# Tuning a Minibinder Against a DUF4440 Protein

The target is a DUF4440 domain-containing protein from Bacteroidota.

Target sequence: MKIETVIDAEIELLTAIKKSDVLALETILHDDLLFNMPDGQTITKEFDLQSYRSGKMKIDFLEATDQIVNIIESAAVVAVAVSLKGSYDNNPINGVFKYIRVWKKIGKNLKVIAGSCVQLA

Starting binder: SEEDEAAYRAKANELLEKLLSAARNGNLERFFEVFKEMYSFLSTEKDKEYLEDIFERRLKEFQ

This is the structural model for those sequences.
Amino acid sequence: MKIETVIDAEIELLTAIKKSDVLALETILHDDLLFNMPDGQTITKEFDLQSYRSGKMKIDFLEATDQIVNIIESAAVVAVAVSLKGSYDNNPINGVFKYIRVWKKIGKNLKVIAGSCVQLA
Amino acid sequence: SEEDEAAYRAKANELLEKLLSAARNGNLERFFEVFKEMYSFLSTEKDKEYLEDIFERRLKEFQ
Repeated sequence: MKIETVIDAEIELLTAIKKSDVLALETILHDDLLFNMPDGQTITKEFDLQSYRSGKMKIDFLEATDQIVNIIESAAVVAVAVSLKGSYDNNPINGVFKYIRVWKKIGKNLKVIAGSCVQLA
Repeated sequence: SEEDEAAYRAKANELLEKLLSAARNGNLERFFEVFKEMYSFLSTEKDKEYLEDIFERRLKEFQ
């Protein structure tokens, strides 16, 4: 697995999030995904997608910095800081979030299989 | 336009939910019907690639 492929997958994911692109997210997120939210709650793919399906999520700005990618055979571990400005159901959601995401090659596609997020600011 | 893109995404999301619902209900005929409708509606090659991945994975659930 090439590091360039993982970088491209990360861009694809963030683009899908910016656009509330459920079709892309349904493909990018593994069906058995587990993700830890900043408040300590563990959520599933279905729970995560509901915020986009509802149409209430609006992202004004989303920028990634300080990306680190470690390739481990068929898996990749990504650490990245994401600055976000937007709203959910007209309530502001702004901050800087530090993610760990784990990608795995499944067939021809990279899928997000795990992640966690903390809020830095 | 932003309005046209939003309408496109809304319709794509609607069709996707119908496709996934057909798979959950074990309705193979409906599953193929919605796939064909959605494939025809999607305007970009990338969106069609996403749909094909979903279709292939869900189709295995019928087997």

Every structure and binding verdict here comes from computation, not from experiment.

## Trial 1: Asn13→Ile/Lys46→Tyr/Ile54→Met/Arg57→Lys

Problem: How do these swaps across binder helices 1 and 3 fare?

Solution: The variant scores far below the starting design, which remains the incumbent. Originally, Asn13 and Ile54 rest against target Val22 and Glu26, while Lys46 and Arg57 form salt bridges with target Glu12 and Asp31. The variant has no reliable pose; disturbed charge pairing may contribute.

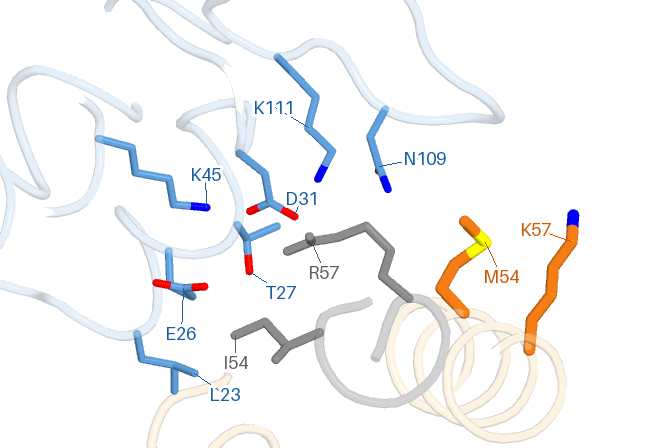
Arg57→Lys/Ile54→Met overlaid on the earlier pose, with old side chains gray, new ones orange, and target residues, including Glu26 and Asp31, blue. In every panel, a dashed line is a polar contact in that particular model; the text counts only contacts that most of the models share.

## Trial 2: Leu16→Arg/Tyr50→Leu/Asp53→Trp/Ile54→Asn

Problem: What follows from redistributing polar and hydrophobic groups on the same helices?

Solution: The modelled interaction gets much weaker, and placement becomes uncertain. Leu16 lies against target Val22 and Leu23, where a charge probably fits poorly. The swaps also remove the groups linking Tyr50 to target Glu12 and Asp53 to target Lys111.

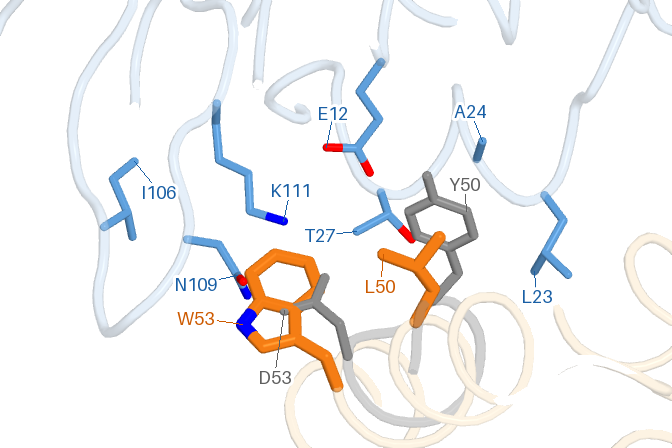
Tyr50→Leu/Asp53→Trp on the earlier pose, near target Glu12, Thr27 and Lys111.

## Trial 3: Arg9→Lys/Ala23→Val

Problem: Do conservative swaps in helix 1 matter?

Solution: This design scores above the incumbent and replaces it. Lys9 keeps the salt bridge to target Asp21 but loses arginine's packing, and binder position 23 makes no lasting contact either way. Elsewhere, binder Glu17 gains packing and a salt bridge with target Arg53, which may explain the gain.

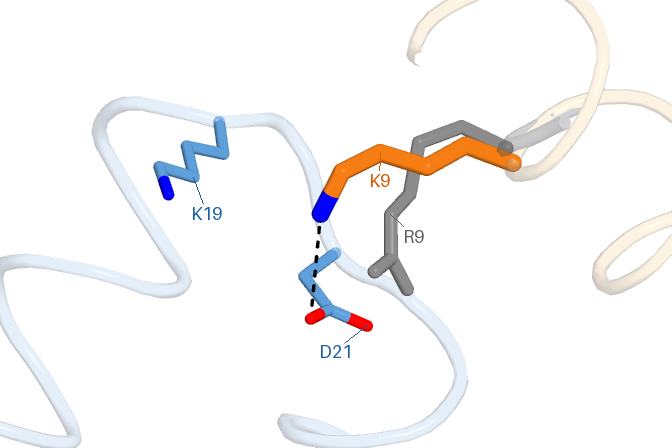
Arg9→Lys beside target Lys19 and Asp21.

## Trial 4: Leu42→Thr/Tyr50→His/Arg57→Gly/Arg58→Lys

Problem: What if side chains shrink in helix 3 and the preceding loop?

Solution: The result falls far below the incumbent, with no dependable pose. Leu42 and Tyr50 normally cover target Leu23, and the arginines pair with target Glu26 and Asp31. Glycine removes a charge and can loosen a helix, though its effect is not isolated.

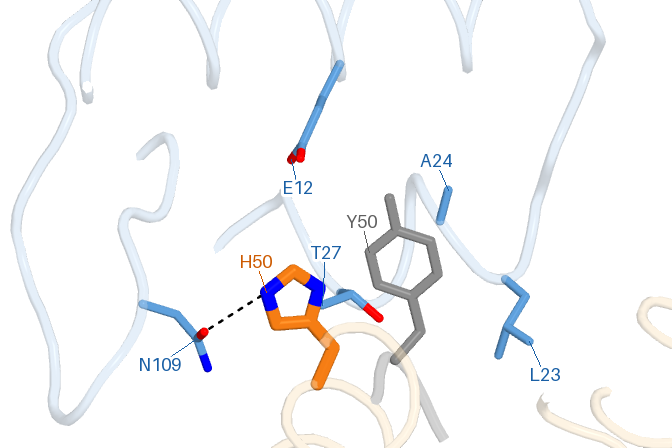
Tyr50→His with target Glu12, Leu23, Thr27 and Asn109.

## Trial 5: Leu42→Tyr/Asp47→Val

Problem: How does an aromatic loop residue combine with valine in helix 3?

Solution: The modelled interaction weakens sharply. Both original residues touch target Leu23, and their replacements cannot be placed with confidence. Removing Asp47's charge near target Asp21 looks attractive, but tyrosine's bulk or valine's poor fit to helices may outweigh any relief.

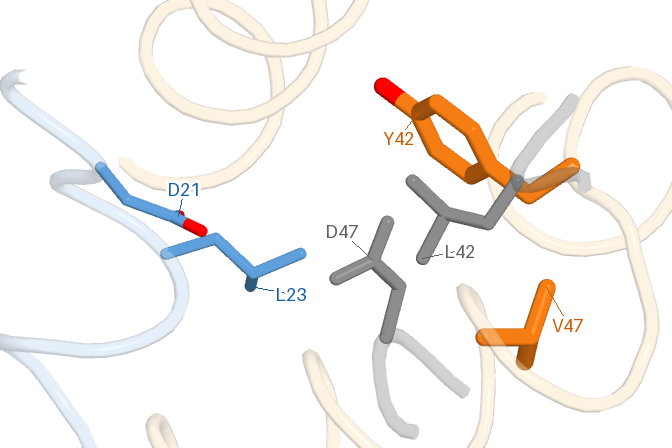
Leu42→Tyr/Asp47→Val on the earlier pose, near target Asp21 and Leu23.

## Trial 6: Tyr50→His

Problem: What does this smaller ring in helix 3 do alone?

Solution: It scores below the incumbent. Histidine keeps the hydrogen bonds to target Glu12 and Thr27 and still lies against Leu23 and Ala24, but no longer packs against Glu12. Reach appears to matter here.

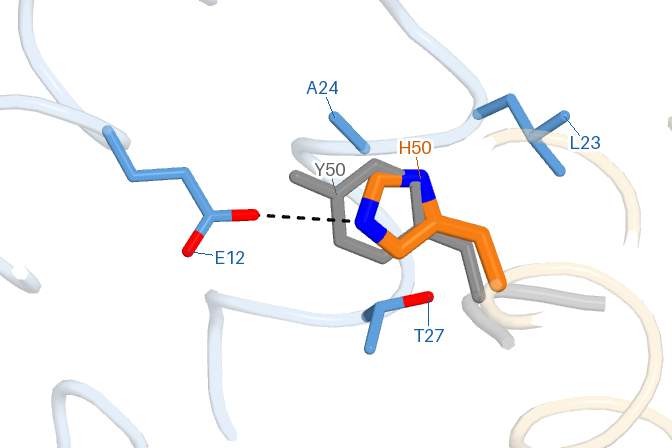
Tyr50→His among target Glu12, Leu23, Ala24 and Thr27.

## Trial 7: Glu5→Leu/Glu17→Arg/Lys46→Asp/Asp47→Gly

Problem: What happens when charges on helices 1 and 3 are removed or reversed?

Solution: The modelled interaction gets far weaker, leaving no trustworthy pose. Glu5, Glu17 and Lys46 pair with target Lys19, Arg53 and Glu12, respectively. Leucine cannot form a salt bridge, and the reversals probably turn attraction into repulsion.

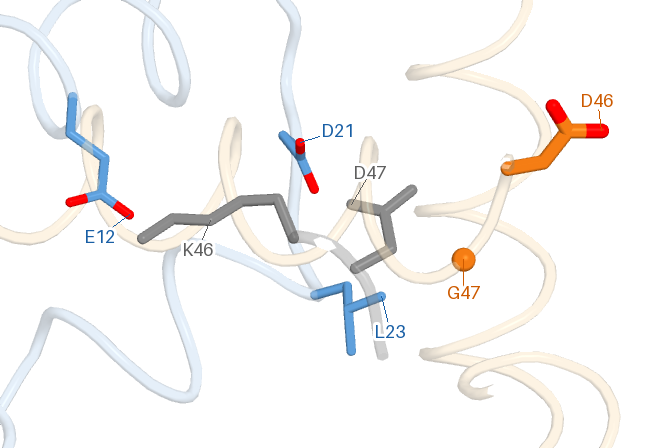
Asp47→Gly/Lys46→Asp on the earlier pose, near target Glu12, Asp21 and Leu23.

## Trial 8: Lys9→Arg/Ser43→Glu/Tyr50→Arg/Ile54→Thr

Problem: How does restoring Arg9 work alongside a loop acid and a more polar helix 3?

Solution: The modelled interaction gets stronger, making this the incumbent. Arg50 retains tyrosine's packing against target Leu23, Ala24 and Thr27 while forming salt bridges with Glu12 and Asp21. Its long stem and charged tip seem suited to a hydrophobic patch edged with acids. Thr54 adds a hydrogen bond to target Glu26, Arg9 settles against target Ser20 and Asp21, and position 43 stays out of steady contact.

Binder Asn13 also gains hydrogen bonds to the target backbone at Ser20 and Val22, while binder Leu42, Asp47 and Asp53 lose packing. No single swap can claim the credit.

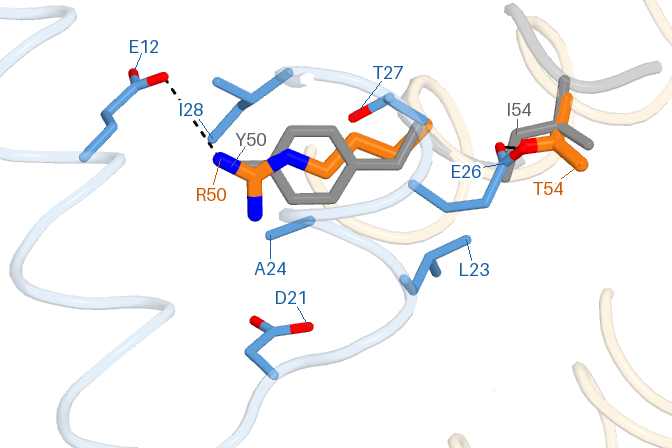
Tyr50→Arg/Ile54→Thr with target Glu12, Asp21, Leu23 and Glu26.

## Trial 9: Leu51→Phe/Asp53→Ala

Problem: What comes of adding a ring and removing an acid in helix 3?

Solution: The design scores far below the incumbent and lacks a convincing pose. Alanine cannot keep Asp53's salt bridge to target Lys111. Leu51 only grazes target Leu23, so phenylalanine might instead disturb the binder's own packing.

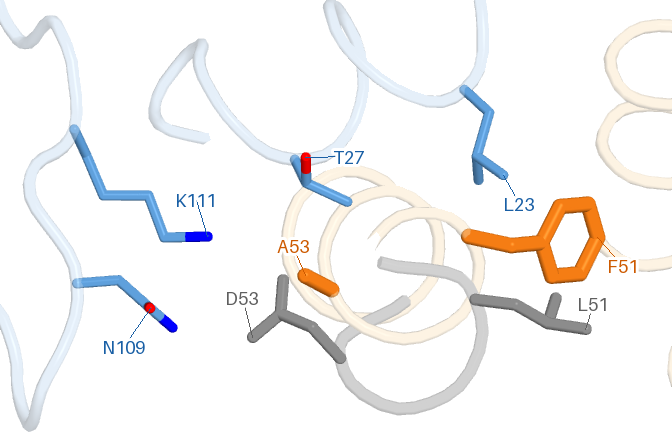
Asp53→Ala/Leu51→Phe on the earlier pose, near target Leu23 and Lys111.

## Trial 10: Leu51→Tyr/Arg58→Asn

Problem: Does another ring, paired with an amide further along helix 3, behave differently?

Solution: Again the modelled interaction is much weaker, with placement unresolved. Short, neutral asparagine cannot reproduce Arg58's salt bridges to target Glu26 and Asp31. Crowding at binder position 51 may also contribute.

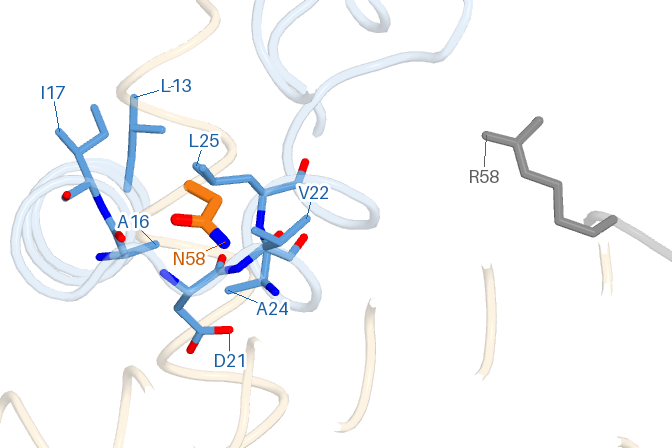
Arg58→Asn with the variant on the earlier pose, showing target Asp21, Val22 and Leu25.

## Trial 11: Ala10→Arg/Asn13→Gln/Lys46→Glu/Arg50→Lys

Problem: How do helices 1 and 3 respond to these changes in length and charge?

Solution: The variant lands far below the incumbent, without a reliable pose. Ala10 has no regular target contact, but Asn13's bonds to the target backbone and Arg50's salt bridges may need precise geometry. Glu46 would also bring an acid near target Glu12.

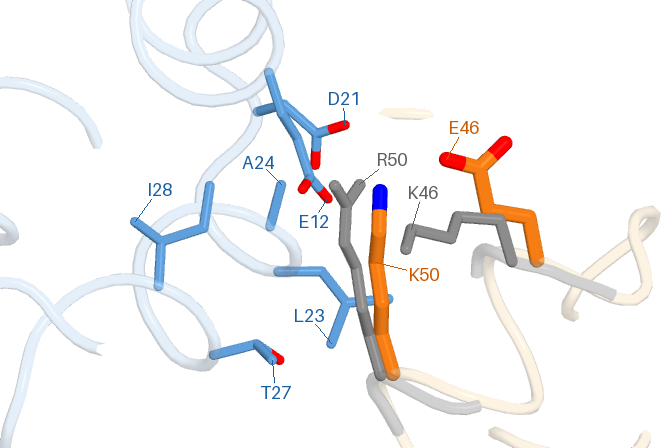
Arg50→Lys/Lys46→Glu with target Glu12, Asp21 and Leu23.

## Trial 12: Asp47→Arg/Asp53→Leu

Problem: What if helix 3 trades acids for arginine and leucine?

Solution: The modelled interaction becomes far weaker, and no clear pose emerges. Arginine could in principle attract target Asp21, but leucine forfeits the salt bridge to target Lys111. Losing either aspartate could be responsible.

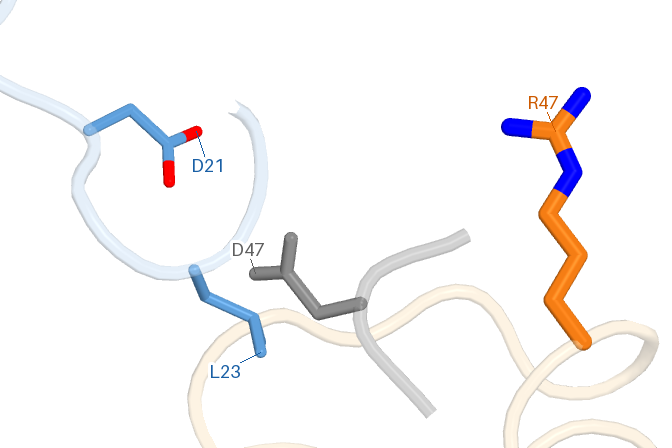
Asp47→Arg on the earlier pose, near target Asp21 and Leu23.

## Trial 13: Ser40→Asp/Thr54→Val

Problem: Do these hydroxyl groups in helices 2 and 3 matter?

Solution: The variant scores about level with the incumbent, which stays. Position 40 has no persistent contact in either form. Val54 loses threonine's hydrogen bond and only brushes target Leu23, Glu26 and Thr27, suggesting that the bond to Glu26 is dispensable.

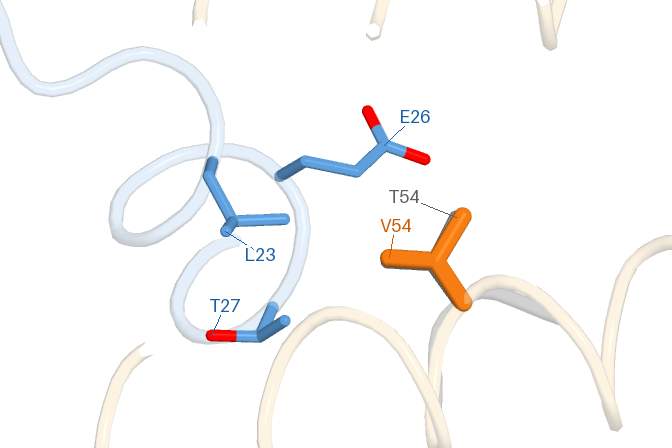
Thr54→Val beside target Leu23, Glu26 and Thr27.

## Trial 14: Asp53→Glu

Problem: What does lengthening an acid in helix 3 do?

Solution: The modelled interaction strengthens, and this design becomes the incumbent. The salt bridge to target Lys111 persists, while binder Arg57 gains packing against target Asp31. The extra reach may let the helix settle better, even though binder Glu61 now approaches the like charge of Asp31.

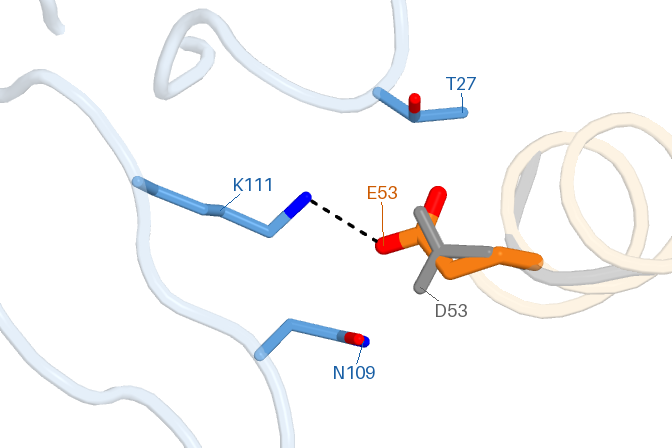
Asp53→Glu with target Thr27, Asn109 and Lys111.

## Trial 15: Leu16→Met/Glu53→Asp/Thr54→Asn/Arg57→Asn

Problem: How does the shorter acid fare with methionine in helix 1 and amides in helix 3?

Solution: This combination scores far below the incumbent. Met16 preserves leucine's contacts, but Asp53 leaves target Lys111 for Lys108 and Asn109, and Asn54 hardly reaches target Glu26. Asn57 offers a hydrogen bond to target Asp31 in place of salt bridges to Glu26 and Asp31, plausibly a costly exchange.

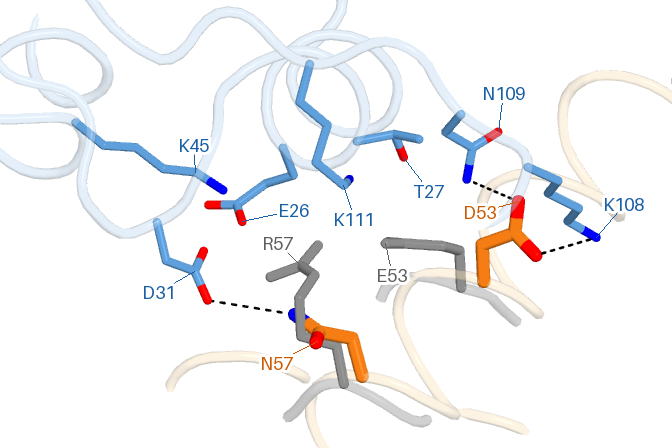
Arg57→Asn/Glu53→Asp with target Glu26, Asp31, Lys108 and Lys111.

## Trial 16: Lys46→Leu

Problem: Can leucine stand in for lysine early in helix 3?

Solution: The modelled interaction gets much weaker, and the pose is uncertain. Lys46 has only marginal contact with target Glu12 in the incumbent, so contacts do not explain so large a loss. Longer-range attraction may be involved.

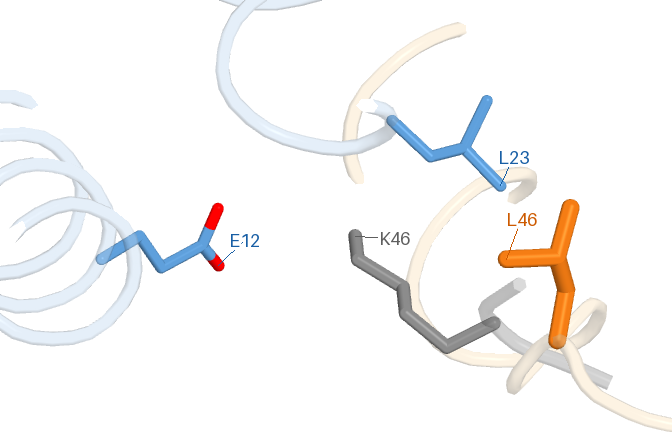
Lys46→Leu on the earlier pose, near target Glu12 and Leu23.

## Trial 17: Glu53→Trp/Arg57→Asp

Problem: What do a large ring and a charge reversal do to helix 3?

Solution: They put the design far below the incumbent, with no credible placement. Tryptophan cannot form Glu53's salt bridge to target Lys111. Asp57 probably repels target Glu26 and Asp31, the acids that arginine pairs with.

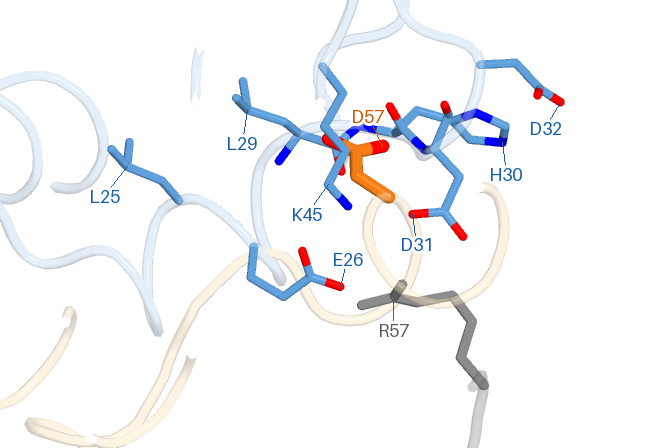
Arg57→Asp on the earlier pose, near target Glu26, Asp31 and Lys45.

## Trial 18: Leu16→Ile/Glu17→Val/Lys46→Met/Arg58→Val

Problem: How does a more hydrophobic version of helices 1 and 3 compare?

Solution: Its modelled interaction is far weaker and its pose unsettled. The valines remove the charges that Glu17 presents to target Arg53 and Arg58 to target Glu26 and Asp31. Losing Lys46, or reshaping position 16 against target Val22 and Leu23, may add to the cost.

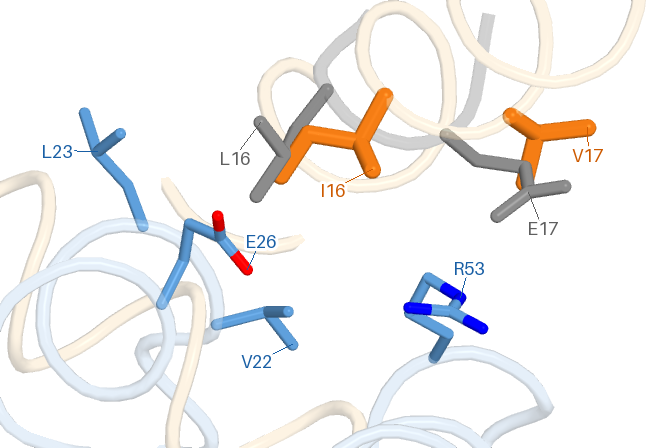
Leu16→Ile/Glu17→Val on the earlier pose, near target Val22, Leu23 and Arg53.

## Trial 19: Asp47→Ile

Problem: What happens when only this helix 3 acid turns hydrophobic?

Solution: The variant scores far below the incumbent and cannot be reliably placed. Asp47 sits near the like charge of target Asp21, so its contacts do not account for the result. It may support the binder's own structure.

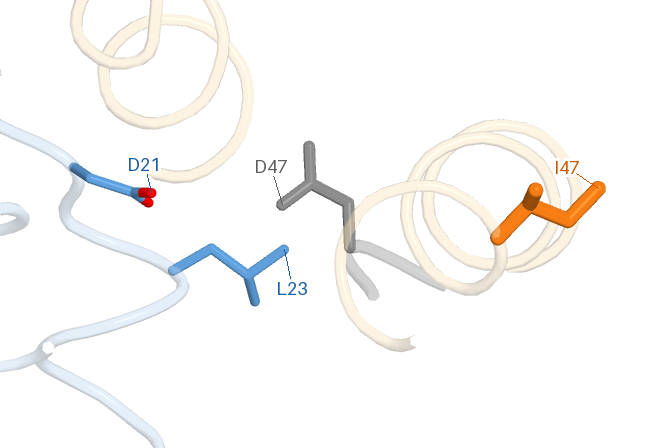
Asp47→Ile on the earlier pose, near target Asp21 and Leu23.

## The final design: Ala23→Val/Ser43→Glu/Tyr50→Arg/Asp53→Glu/Ile54→Thr

The best design comes from trial 14 and carries forward the swaps of trials 3 and 8, with position 9 back at arginine. It scores far above the start, and its interface is predicted with confidence.

Final binder: SEEDEAAYRAKANELLEKLLSAVRNGNLERFFEVFKEMYSFLETEKDKERLEETFERRLKEFQ

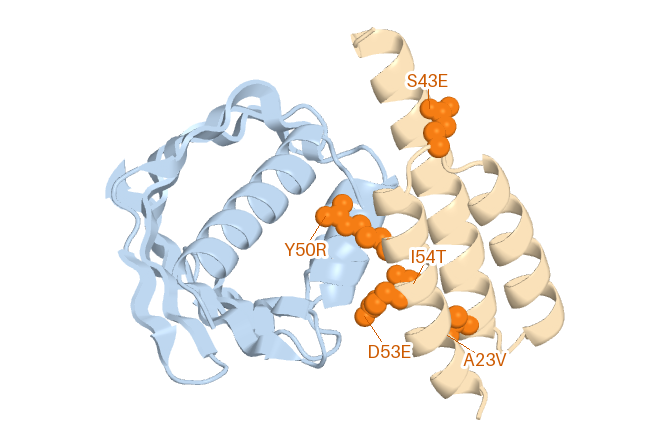
The final complex, with the target pale blue, the binder pale orange and side chains that differ from the start as orange spheres.

## What this target wants

The predictions favor a small hydrophobic center surrounded by matched charges. Binder Leu16 and Met38 cover target Leu23, Asn13 offers an amide to the target backbone at Ser20 and Val22, and Arg9 pairs with target Asp21. Position 50 appears to want a long side chain that crosses target Leu23, Ala24 and Thr27 to reach Glu12, as arginine does.

Around this center, the models favor arginines at 57 and 58 facing target Glu26 and Asp31, and glutamate over aspartate at 53 facing target Lys111, the only gain traced to a single swap. Binder Glu17 and Arg24 complement target Arg53 and Glu46, while position 54 seems to accept threonine or valine.

The predictions argue against histidine at 50 and against combinations that strip or reverse the paired charges. Rings at 51 are suspect, though never tried alone. Binder Lys46 and Asp47 are best kept: their contacts look unimportant or even unfavorable, yet a lone hydrophobic swap at either greatly weakens the modelled interaction.